# Nanobody swaps against Paramecium acylphosphatase

The target is acylphosphatase from Paramecium.

Target sequence: MIKKYFSFDFQVIGKVQGVFFRKFTKEQGTNLGLVGWVENQKDGSVKGVAQGDQKKCEEMIHWLSNVGSPKSKIEKMIKTNEREIDKLQYKDFSVRDDKKQK

Starting nanobody, numbered straight along the chain: QVQLVESGGGLVQAGGSLRLSCAASGRTSSNYAMGWFRQAPGKERESVAAITLKFGTTHYADSVKGRFTISRDNSKNTVYLQMNSLKPEDTAVYYCAAGRHFYRGRAEYADYWGQGTQVTVSS

Predicted structure:
């Protein structure tokens, strides 16, 4: 049986930086068996990619839309680039930290 | 505001079974998870099992895997803990908990607690 995975991109808008949102997103994604990444954006939003089993992706979408980290306030979640994939494109679910400059 | 009421505790011989119920009343949401903690005398409260209400994703403590099953009935706002193959070590007060950020049975993220129901397993 050929296993099918799902992939989606997300952008979460609201009070989502400085509230451990990326840490909890990594924890949630990892616990659901998903791979991908999450990153703060300059506009104050949080973006990322999640991939894995379809039902687990649905649960992740719900979490990113309605739950979030304890101190976050989610105003909107934008889901894009939903597709089936044959192969996971990441090894784990990671946090991409802000790049520091000298 | 949510209120949680446990039932189903009691005395049972080792190897026996009990089914705990936790009914939620008040303003509930599909965003909640519900679960069970237990506390034996002189010990810290520990996670037993949890379930997310919308998706039914479960988590179990290693000590109860294969013996306990958590389930939900969303039409009754109730979760159940089927406890099979009970051991004296399972003796504790069992507390129902619920929370919006209550994931994998983490007590610090539980928003609501029941008053507890005693489970006693005799050898």
């Amino acid at each position: 049986m050929i296993k099918k995975y799902f992939s989606f991109d997300f952008q979460v808008i609201g009070k989502v930086q400085g509230v451990f949102f990326r840490k909890f997103t990594k924890e949630q994604g990892t616990n659901l068996g998903l791979v991908g990444w999450v990153e703060n954006q300059k506009d104050g939003s949080v973006k990322g990619v999640a991939q894995g089993d379809q039902k687990k992706c649905e649960e992740m979408i719900h979490w990113l839309s309605n739950v979030g980290s304890p101190k976050s306030k989610i105003e909107k979640m934008i889901k894009t680039n939903e597709r089936e994939i044959d192969k996971l494109q990441y090894k784990d679910f990671s946090v991409r930290d802000d790049k520091k400059q000298k | 505001q949510v209120q949680l009421v446990e039932s189903g505790g009691g005395l049972v011989q080792a190897g026996g079974s009990l089914r705990l119920s936790c009914a939620a009343s008040g303003r509930t949401s599909s965003n909640y998870a519900m679960g069970w903690f237990r506390q034996a005398p002189g010990k810290e409260r520990e996670s037993v099992a949890a379930i997310t209400l919308k998706f039914g994703t479960t988590h179990y403590a290693d000590s109860v895997k294969g013996r306990f099953t958590i389930s939900r009935d969303n039409s009754k706002n109730t979760v159940y803990l089927q406890m099979n193959s009970l051991k004296p070590e399972d003796t504790a007060v069992y507390y129902c908990a619920a929370g919006r950020h209550f994931y994998r049975g983490r007590a610090e993220y539980a928003d609501y607690w029941g008053q507890g129901t005693q489970v006693t397993v005799s050898s």

Every structure and every binding effect described here is a computational prediction, not a lab measurement.

## F55D with Y109I

Phe55 sits in the nanobody's CDR2 and Tyr109 in its CDR3. The parent has no reliable predicted pose, so there are no old contacts to list for either. Predicted binding is weakened relative to the parent, which stays in place. The double swap has no trustworthy pose either, so the contacts can't explain the drop or say which swap matters more.

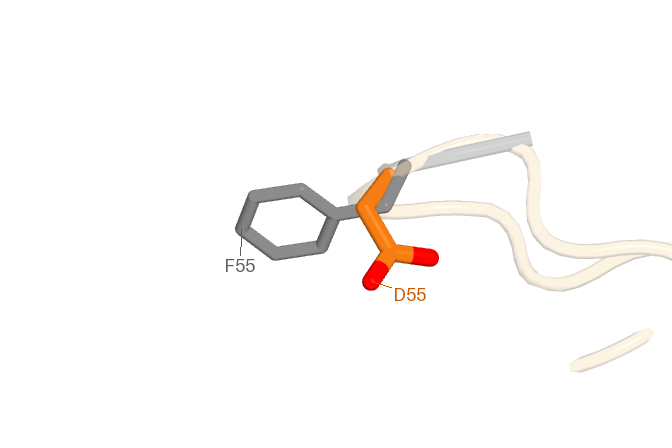
Close-up of F55D, with the old side chain in gray and the new one in orange; no target residue is close enough to be drawn in blue. Each close-up shows one of several predicted models, with close polar atoms joined by dashes; the discussion ignores those that don't recur across predictions.

## H59L

This one trades a CDR2 histidine for leucine, and again the parent offers no dependable contacts at the site. Grafting H59L onto the parent is predicted to improve its grip on the target, so Leu59 is carried forward. The model now settles on a pose, yet Leu59 itself has no lasting contact with the target. The contacts therefore don't show how the swap helps.

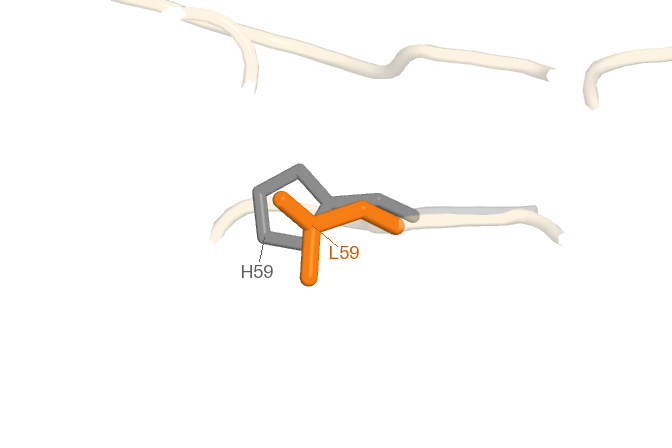
Close-up of H59L, with no target residue near enough to be drawn.

## F55N with R106W

With a pose to read, the parent's Phe55 packs against the target's Glu58, Glu59 and His62. In CDR3, the binder's Arg106 forms a salt bridge with the target's Glu27. In the F55N/R106W design, predicted recognition of the target is much poorer, and the parent stays. The confident pose is gone. Asn55 is smaller and more polar than phenylalanine, so lost packing may contribute, but this pair can't separate the two swaps.

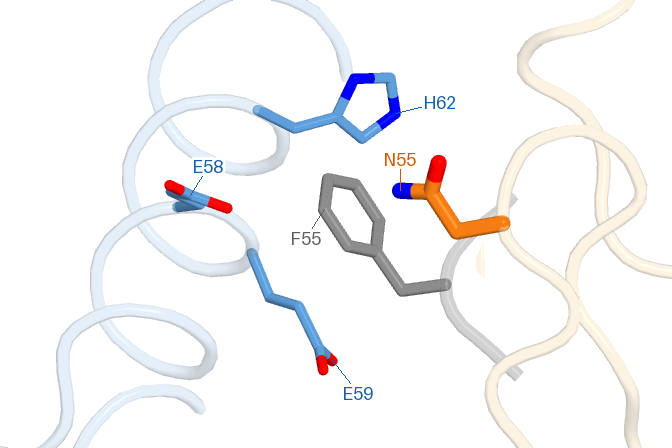
Close-up of F55N, with the target's Glu58, Glu59 and His62 drawn.

## N31D with Y109E

The binder's Asn31, in CDR1, hydrogen-bonds to the target's His62 and packs on Val67. Its Tyr109 packs on the target's Phe24 and Pro70. Once both swaps are made, the binder is predicted to grip the target far more loosely than the parent does, so neither is kept. No confident placement remains. A charged Glu109 is probably a poor match for Phe24 and Pro70, though Asp31 may share the blame.

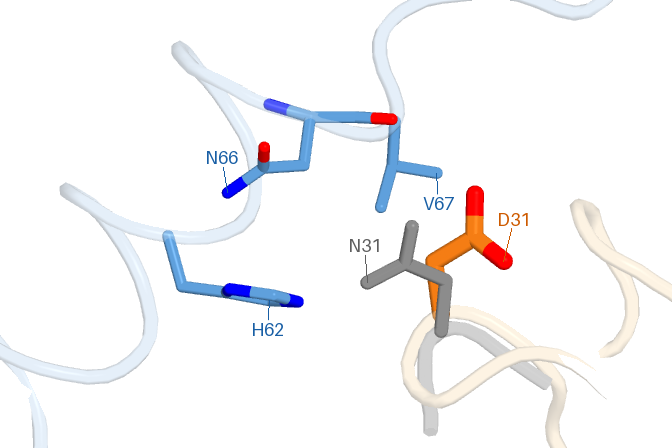
Close-up of N31D laid onto the earlier design's pose, with the target's His62, Asn66 and Val67 drawn.

## R104Y with R106W

Both positions are in CDR3. The parent's Arg104 hydrogen-bonds to the target's Asn31, and Arg106 has its salt bridge to Glu27. If both arginines are replaced, the binder is predicted to bind the target better, and this design becomes the new parent. Tyr104 makes no steady contact, while Trp106 packs on Phe24 and Glu27. The likely gain is an aromatic surface against Phe24, though the swaps weren't separated.

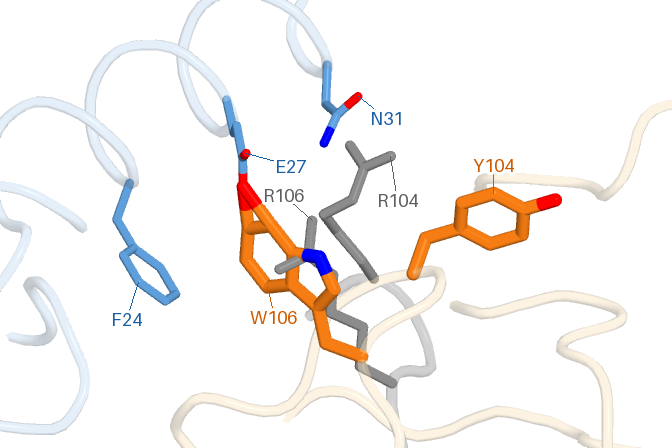
Close-up of R106W and R104Y, with the target's Phe24, Glu27 and Asn31 drawn.

## F55N on its own

Here Phe55 is changed alone. In the parent it still packs on the target's Glu58, Glu59 and His62. The predicted binding is strongly weakened relative to the parent, which is retained. The model loses its confident pose. With no second swap involved, the loss belongs to this position, and the likely reason is that asparagine can't replace the large aromatic surface.

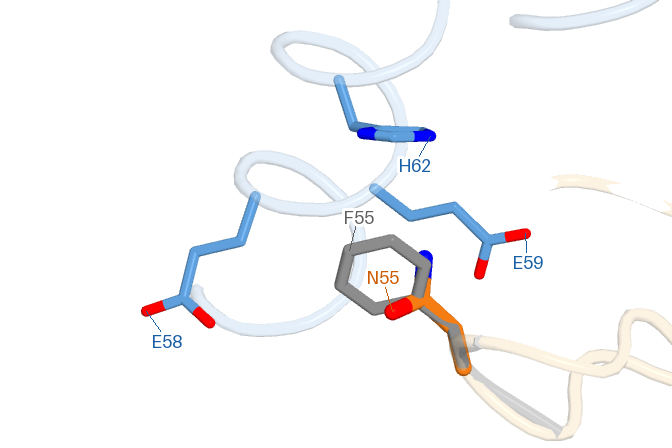
Close-up of F55N laid onto the earlier design's pose, with the target's Glu58, Glu59 and His62 drawn.

## A33G with W106R

Ala33, in CDR1, has no lasting target contact in the parent. Trp106 packs on the target's Phe24 and Glu27. Grafting this pair onto the parent is predicted to loosen its grip severely, so the parent is unchanged. No reliable pose survives. Arg106 could in principle pair with Glu27 again, but it gives up the aromatic surface beside Phe24, which may be the larger cost. Gly33's share is unknown.

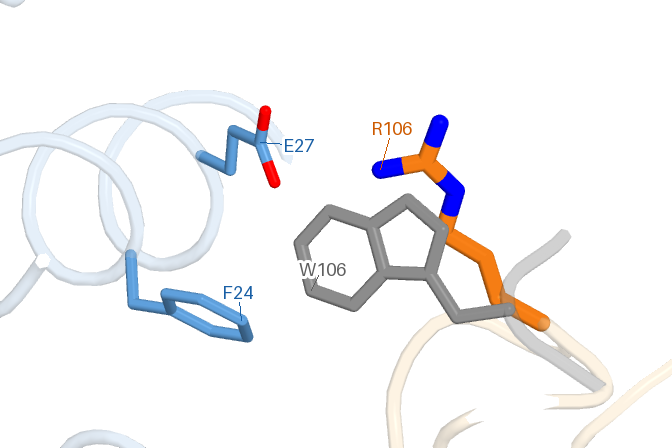
Close-up of W106R laid onto the earlier design's pose, with the target's Phe24 and Glu27 drawn.

## T57F with L59N

In CDR2, the parent's Thr57 packs on the target's Leu32 and hydrogen-bonds to Lys56 and Glu59. Its neighbor Leu59 now packs on the target's Asn31. In the T57F/L59N design, predicted recognition is much poorer, and both swaps are dropped. The pose is no longer confident. Phenylalanine's side chain can't make threonine's hydrogen bonds, which is a plausible part of the problem, but Asn59 may matter too.

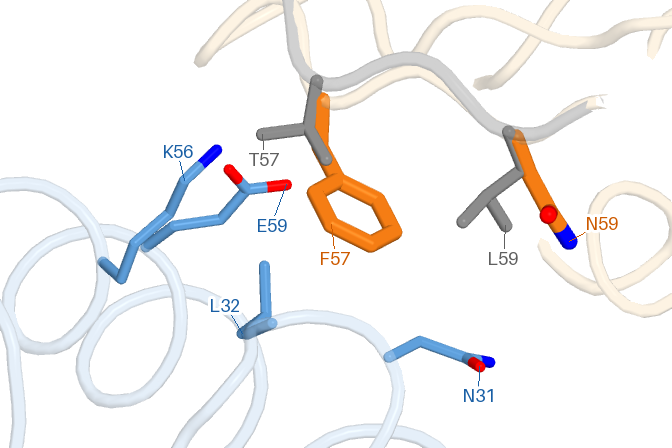
Close-up of T57F and L59N laid onto the earlier design's pose, with the target's Asn31, Leu32, Lys56 and Glu59 drawn.

## Y103R with Y109F

The parent's Tyr103 packs on the target's Gln28, and Tyr109 packs on Phe24 and Pro70. Once both swaps are made, the binder is predicted to grip the target about as tightly as the parent does, so the parent stays. Arg103 has only marginal contact with Gln28, Trp63 and Val67. Phe109 keeps both of tyrosine's partners, which suggests that the hydroxyl lost there isn't essential.

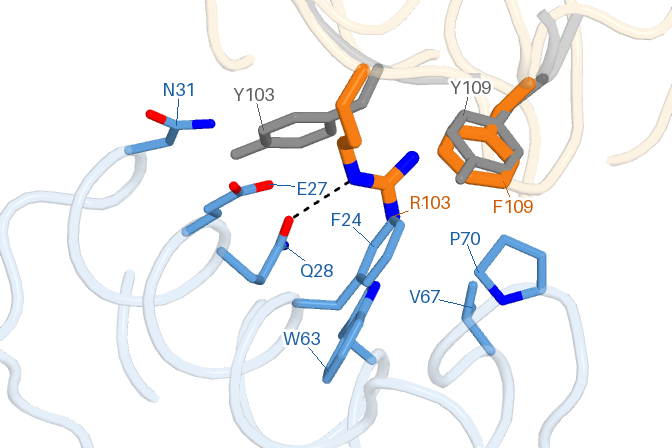
Close-up of Y103R and Y109F, with the target's Phe24, Glu27, Gln28, Asn31, Trp63, Val67 and Pro70 drawn.

## N31S with T52R

The binder's Asn31 hydrogen-bonds to the target's His62 and packs on Val67. Thr52, in CDR2, hydrogen-bonds to Glu59. If both are swapped, the binder is predicted to bind the target worse, and the parent is kept. The pose becomes unreliable. Arg52 has the right charge for Glu59, but it is much bulkier than threonine and may not fit. Ser31 could also be contributing.

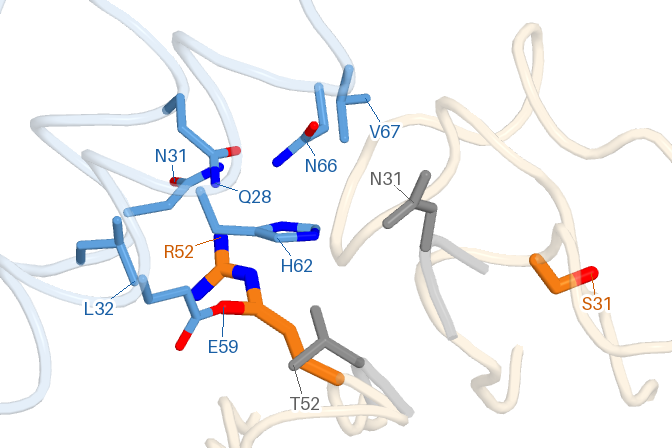
Close-up of T52R and N31S, with the target's Gln28, Asn31, Leu32, Glu59, His62, Asn66 and Val67 drawn.

## F55R with W106F

Two aromatic contacts change together: Phe55 on the target's Glu58, Glu59 and His62, and Trp106 on its Phe24 and Glu27. The predicted binding is severely weakened relative to the parent, which remains. There is no confident pose to inspect. Arg55 brings a charge opposite to the two glutamates, yet that evidently doesn't rescue the pair. Phe106 is smaller than tryptophan, so its effect can't be ruled out.

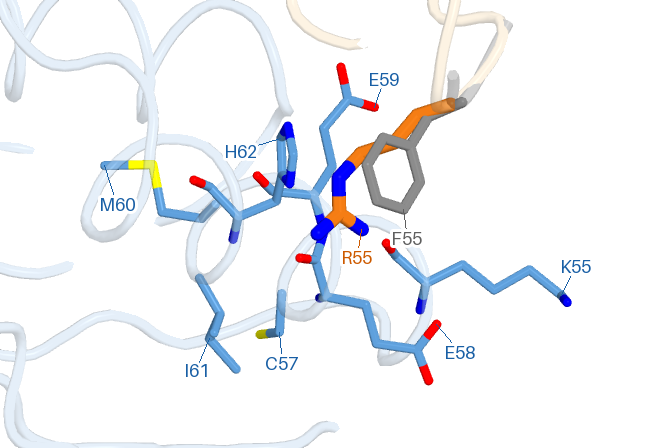
Close-up of F55R laid onto the earlier design's pose, with the target's Lys55, Cys57, Glu58, Glu59, Met60, Ile61 and His62 drawn.

## H101F

His101, in CDR3, packs on the target's Val67, Ser69 and Pro70, and its side chain hydrogen-bonds to the backbone of Gly68. Grafting H101F onto the parent is predicted to loosen its grip on the target badly, so histidine stays. The confident pose disappears. Phenylalanine is aromatic too, but its side chain can't hydrogen-bond, so the lost polar contact is the likely reason.

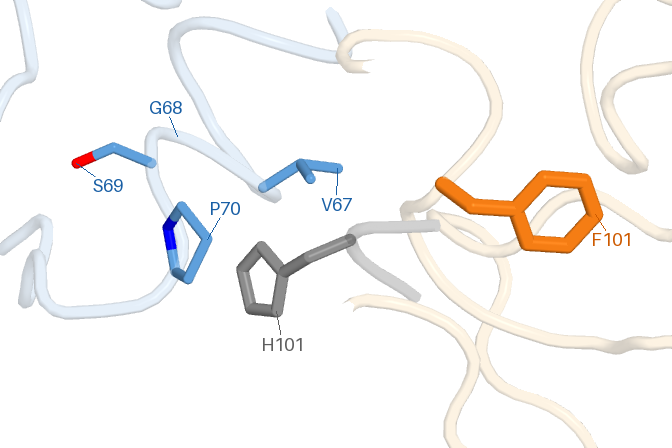
Close-up of H101F laid onto the earlier design's pose, with the target's Val67, Gly68, Ser69 and Pro70 drawn.

## F55T with Y103L

The parent's Phe55 packs on the target's Glu58, Glu59 and His62, while Tyr103 packs on Gln28. In this double swap, predicted recognition of the target is far poorer, and the parent holds. Again the model can't place the binder confidently. Thr55 offers much less surface than phenylalanine, which fits the loss seen when F55N was made alone. Leu103's own effect stays unresolved.

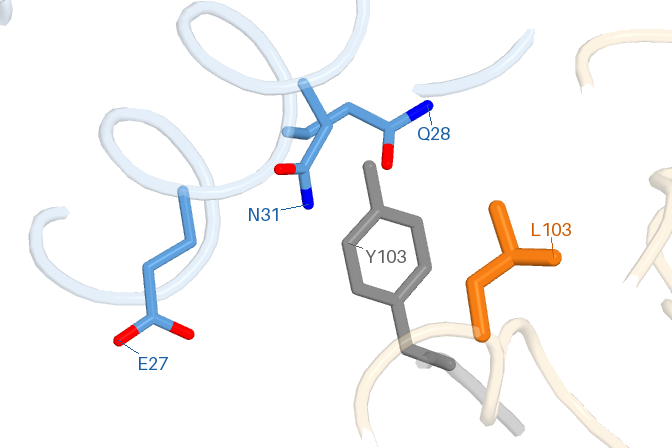
Close-up of Y103L laid onto the earlier design's pose, with the target's Glu27, Gln28 and Asn31 drawn.

## Y103T

Now Tyr103, with its packing on the target's Gln28, is changed alone. Once Y103T is made, the binder is predicted to hold the target about as tightly as the parent does, so the swap isn't carried forward. Thr103 has only slight contact with Phe24 and Glu27, while the binder's Trp106 gains packing on Lys23. That gain may offset the lost tyrosine contact.

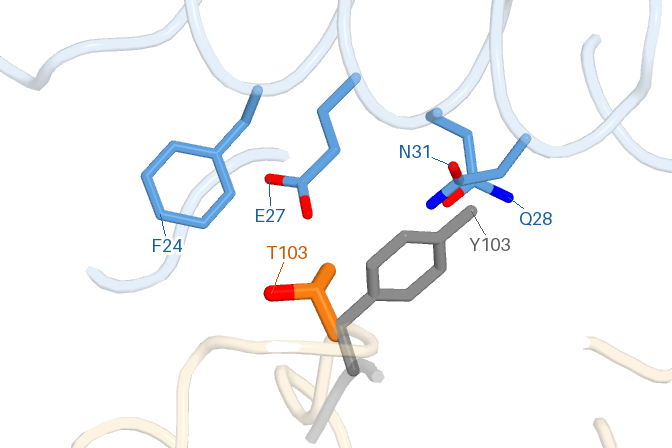
Close-up of Y103T, with the target's Phe24, Glu27, Gln28 and Asn31 drawn.

## N31L with Y103I

The parent's Asn31 hydrogen-bonds to the target's His62 and packs on Val67, and Tyr103 packs on Gln28. If both are swapped, the binder is predicted to bind the target much better, and both go into the new parent. Leu31 has no steady contact, while Ile103 packs on Glu27. The binder's Tyr32 gains hydrogen bonds to Gln28 and Glu59 and packs on Gln28. Those Tyr32 contacts may explain the gain, but the swaps can't be credited separately.

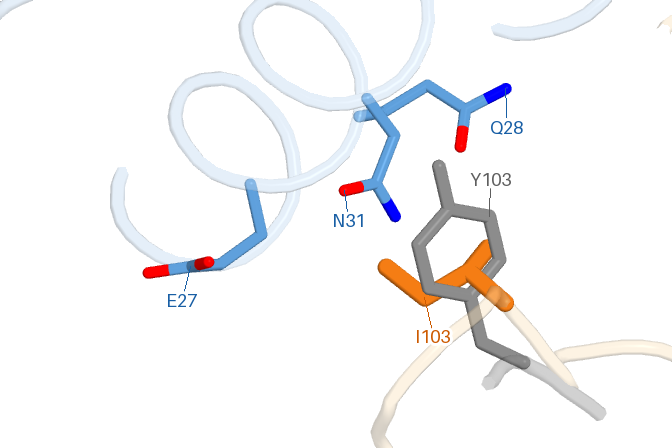
Close-up of Y103I, with the target's Glu27, Gln28 and Asn31 drawn.

## F55N with Y109L

In the new parent, Phe55 still packs on the target's Glu58, Glu59 and His62, and Tyr109 on Phe24 and Pro70. The predicted binding is greatly weakened relative to the parent, which stays. No dependable pose is left. Losing the aromatic group at 55 is the likelier cause, given its earlier solo result, but this design alone doesn't clear Leu109.

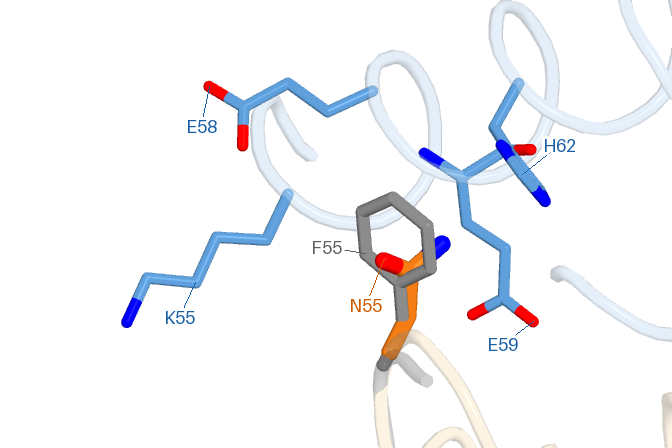
Close-up of F55N laid onto the earlier design's pose, with the target's Lys55, Glu58, Glu59 and His62 drawn.

## F55N alone, in the newer parent

The same Phe55 contacts are at stake, this time without a partner swap. Grafting F55N onto this parent is predicted to loosen its grip on the target drastically, so phenylalanine remains. The confident pose is lost, just as it was in the older parent. Asparagine's smaller, polar side chain again looks like a poor stand-in.

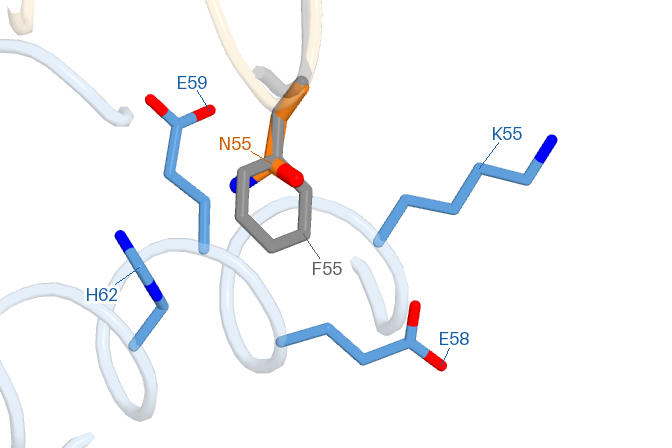
Close-up of F55N laid onto the earlier design's pose, with the target's Lys55, Glu58, Glu59 and His62 drawn.

## A33G with Y109L

The parent's Ala33 has no lasting target contact, and Tyr109 packs on the target's Phe24 and Pro70. In the A33G/Y109L design, predicted recognition of the target is better, and both swaps are kept. Gly33 still touches nothing steadily, and Leu109 retains both partners. Trp106 gains packing on Phe24 and a hydrogen bond to Glu27. Against that, Tyr32 loses its packing on Gln28, Arg100 its hydrogen bond to the backbone of Asn66, and His101 its packing on Val67. The stronger Trp106 contacts may outweigh those losses.

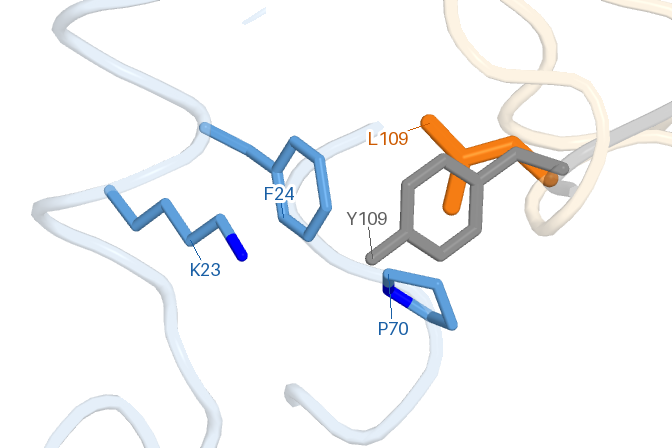
Close-up of Y109L, with the target's Lys23, Phe24 and Pro70 drawn.

## Y32L with T52N

The parent's Tyr32 hydrogen-bonds to the target's Gln28 and Glu59 and packs on His62, Trp63 and Val67. Thr52 hydrogen-bonds to Glu59 and packs on it. Once both swaps are made, the binder is predicted to grip the target far more loosely than the parent does, so neither is kept. The pose is no longer confident. Leucine's side chain can't form tyrosine's hydrogen bonds, a likely contributor, though Asn52 may add to the loss.

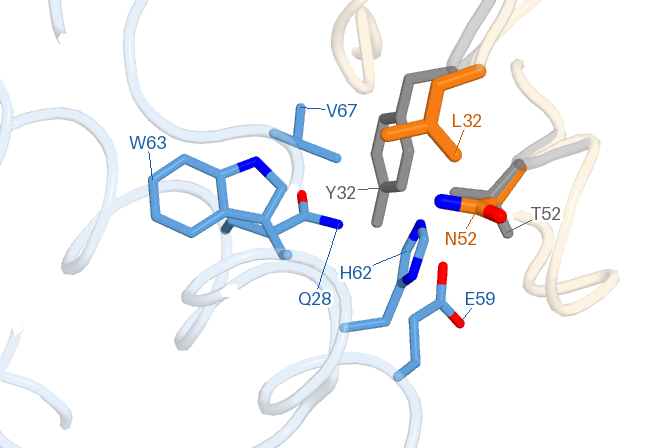
Close-up of Y32L and T52N laid onto the earlier design's pose, with the target's Gln28, Glu59, His62, Trp63 and Val67 drawn.

## The best design

The overall best is the A33G/Y109L design, which also carries H59L, R104Y, R106W, N31L and Y103I. It is predicted to bind far better than the starting nanobody.

Final sequence: QVQLVESGGGLVQAGGSLRLSCAASGRTSSLYGMGWFRQAPGKERESVAAITLKFGTTLYADSVKGRFTISRDNSKNTVYLQMNSLKPEDTAVYYCAAGRHFIYGWAELADYWGQGTQVTVSS

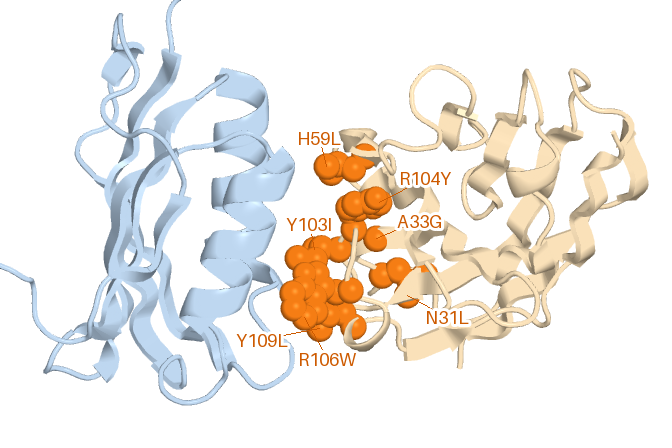
The whole final complex, with the target in pale blue, the binder in pale orange and the side chains that differ from the start as orange spheres.

## What this target wants from a binder

The clearest preference is for a large aromatic at binder position 55, against the target's Glu58, Glu59 and His62. Asparagine fails there alone in two different parents, and aspartate, threonine and arginine all appear in losing pairs. The predictions favor leaving Phe55 alone, even though the nearby glutamates might seem to invite a positive charge.

Position 101 favors histidine, which combines packing near Pro70 with a hydrogen bond to the target's backbone. Phenylalanine alone isn't enough. Tyrosine at 32 seems to do a similar double job around Gln28, Glu59 and Trp63, although its replacement was only tried alongside T52N.

Around Phe24, the predictions favor Trp106 and a hydrophobic side chain at 109. Leucine and phenylalanine both keep the 109 contacts, while glutamate is best avoided, with the caution that it was tried only in a pair. Position 103 is more forgiving: threonine alone costs little, and isoleucine arrives with a large gain shared with N31L.

In CDR2, Leu59 is favored over histidine. Small, hydrogen-bonding threonines at 52 and 57 look worth keeping, but their replacements were always paired with other swaps, so that advice is tentative.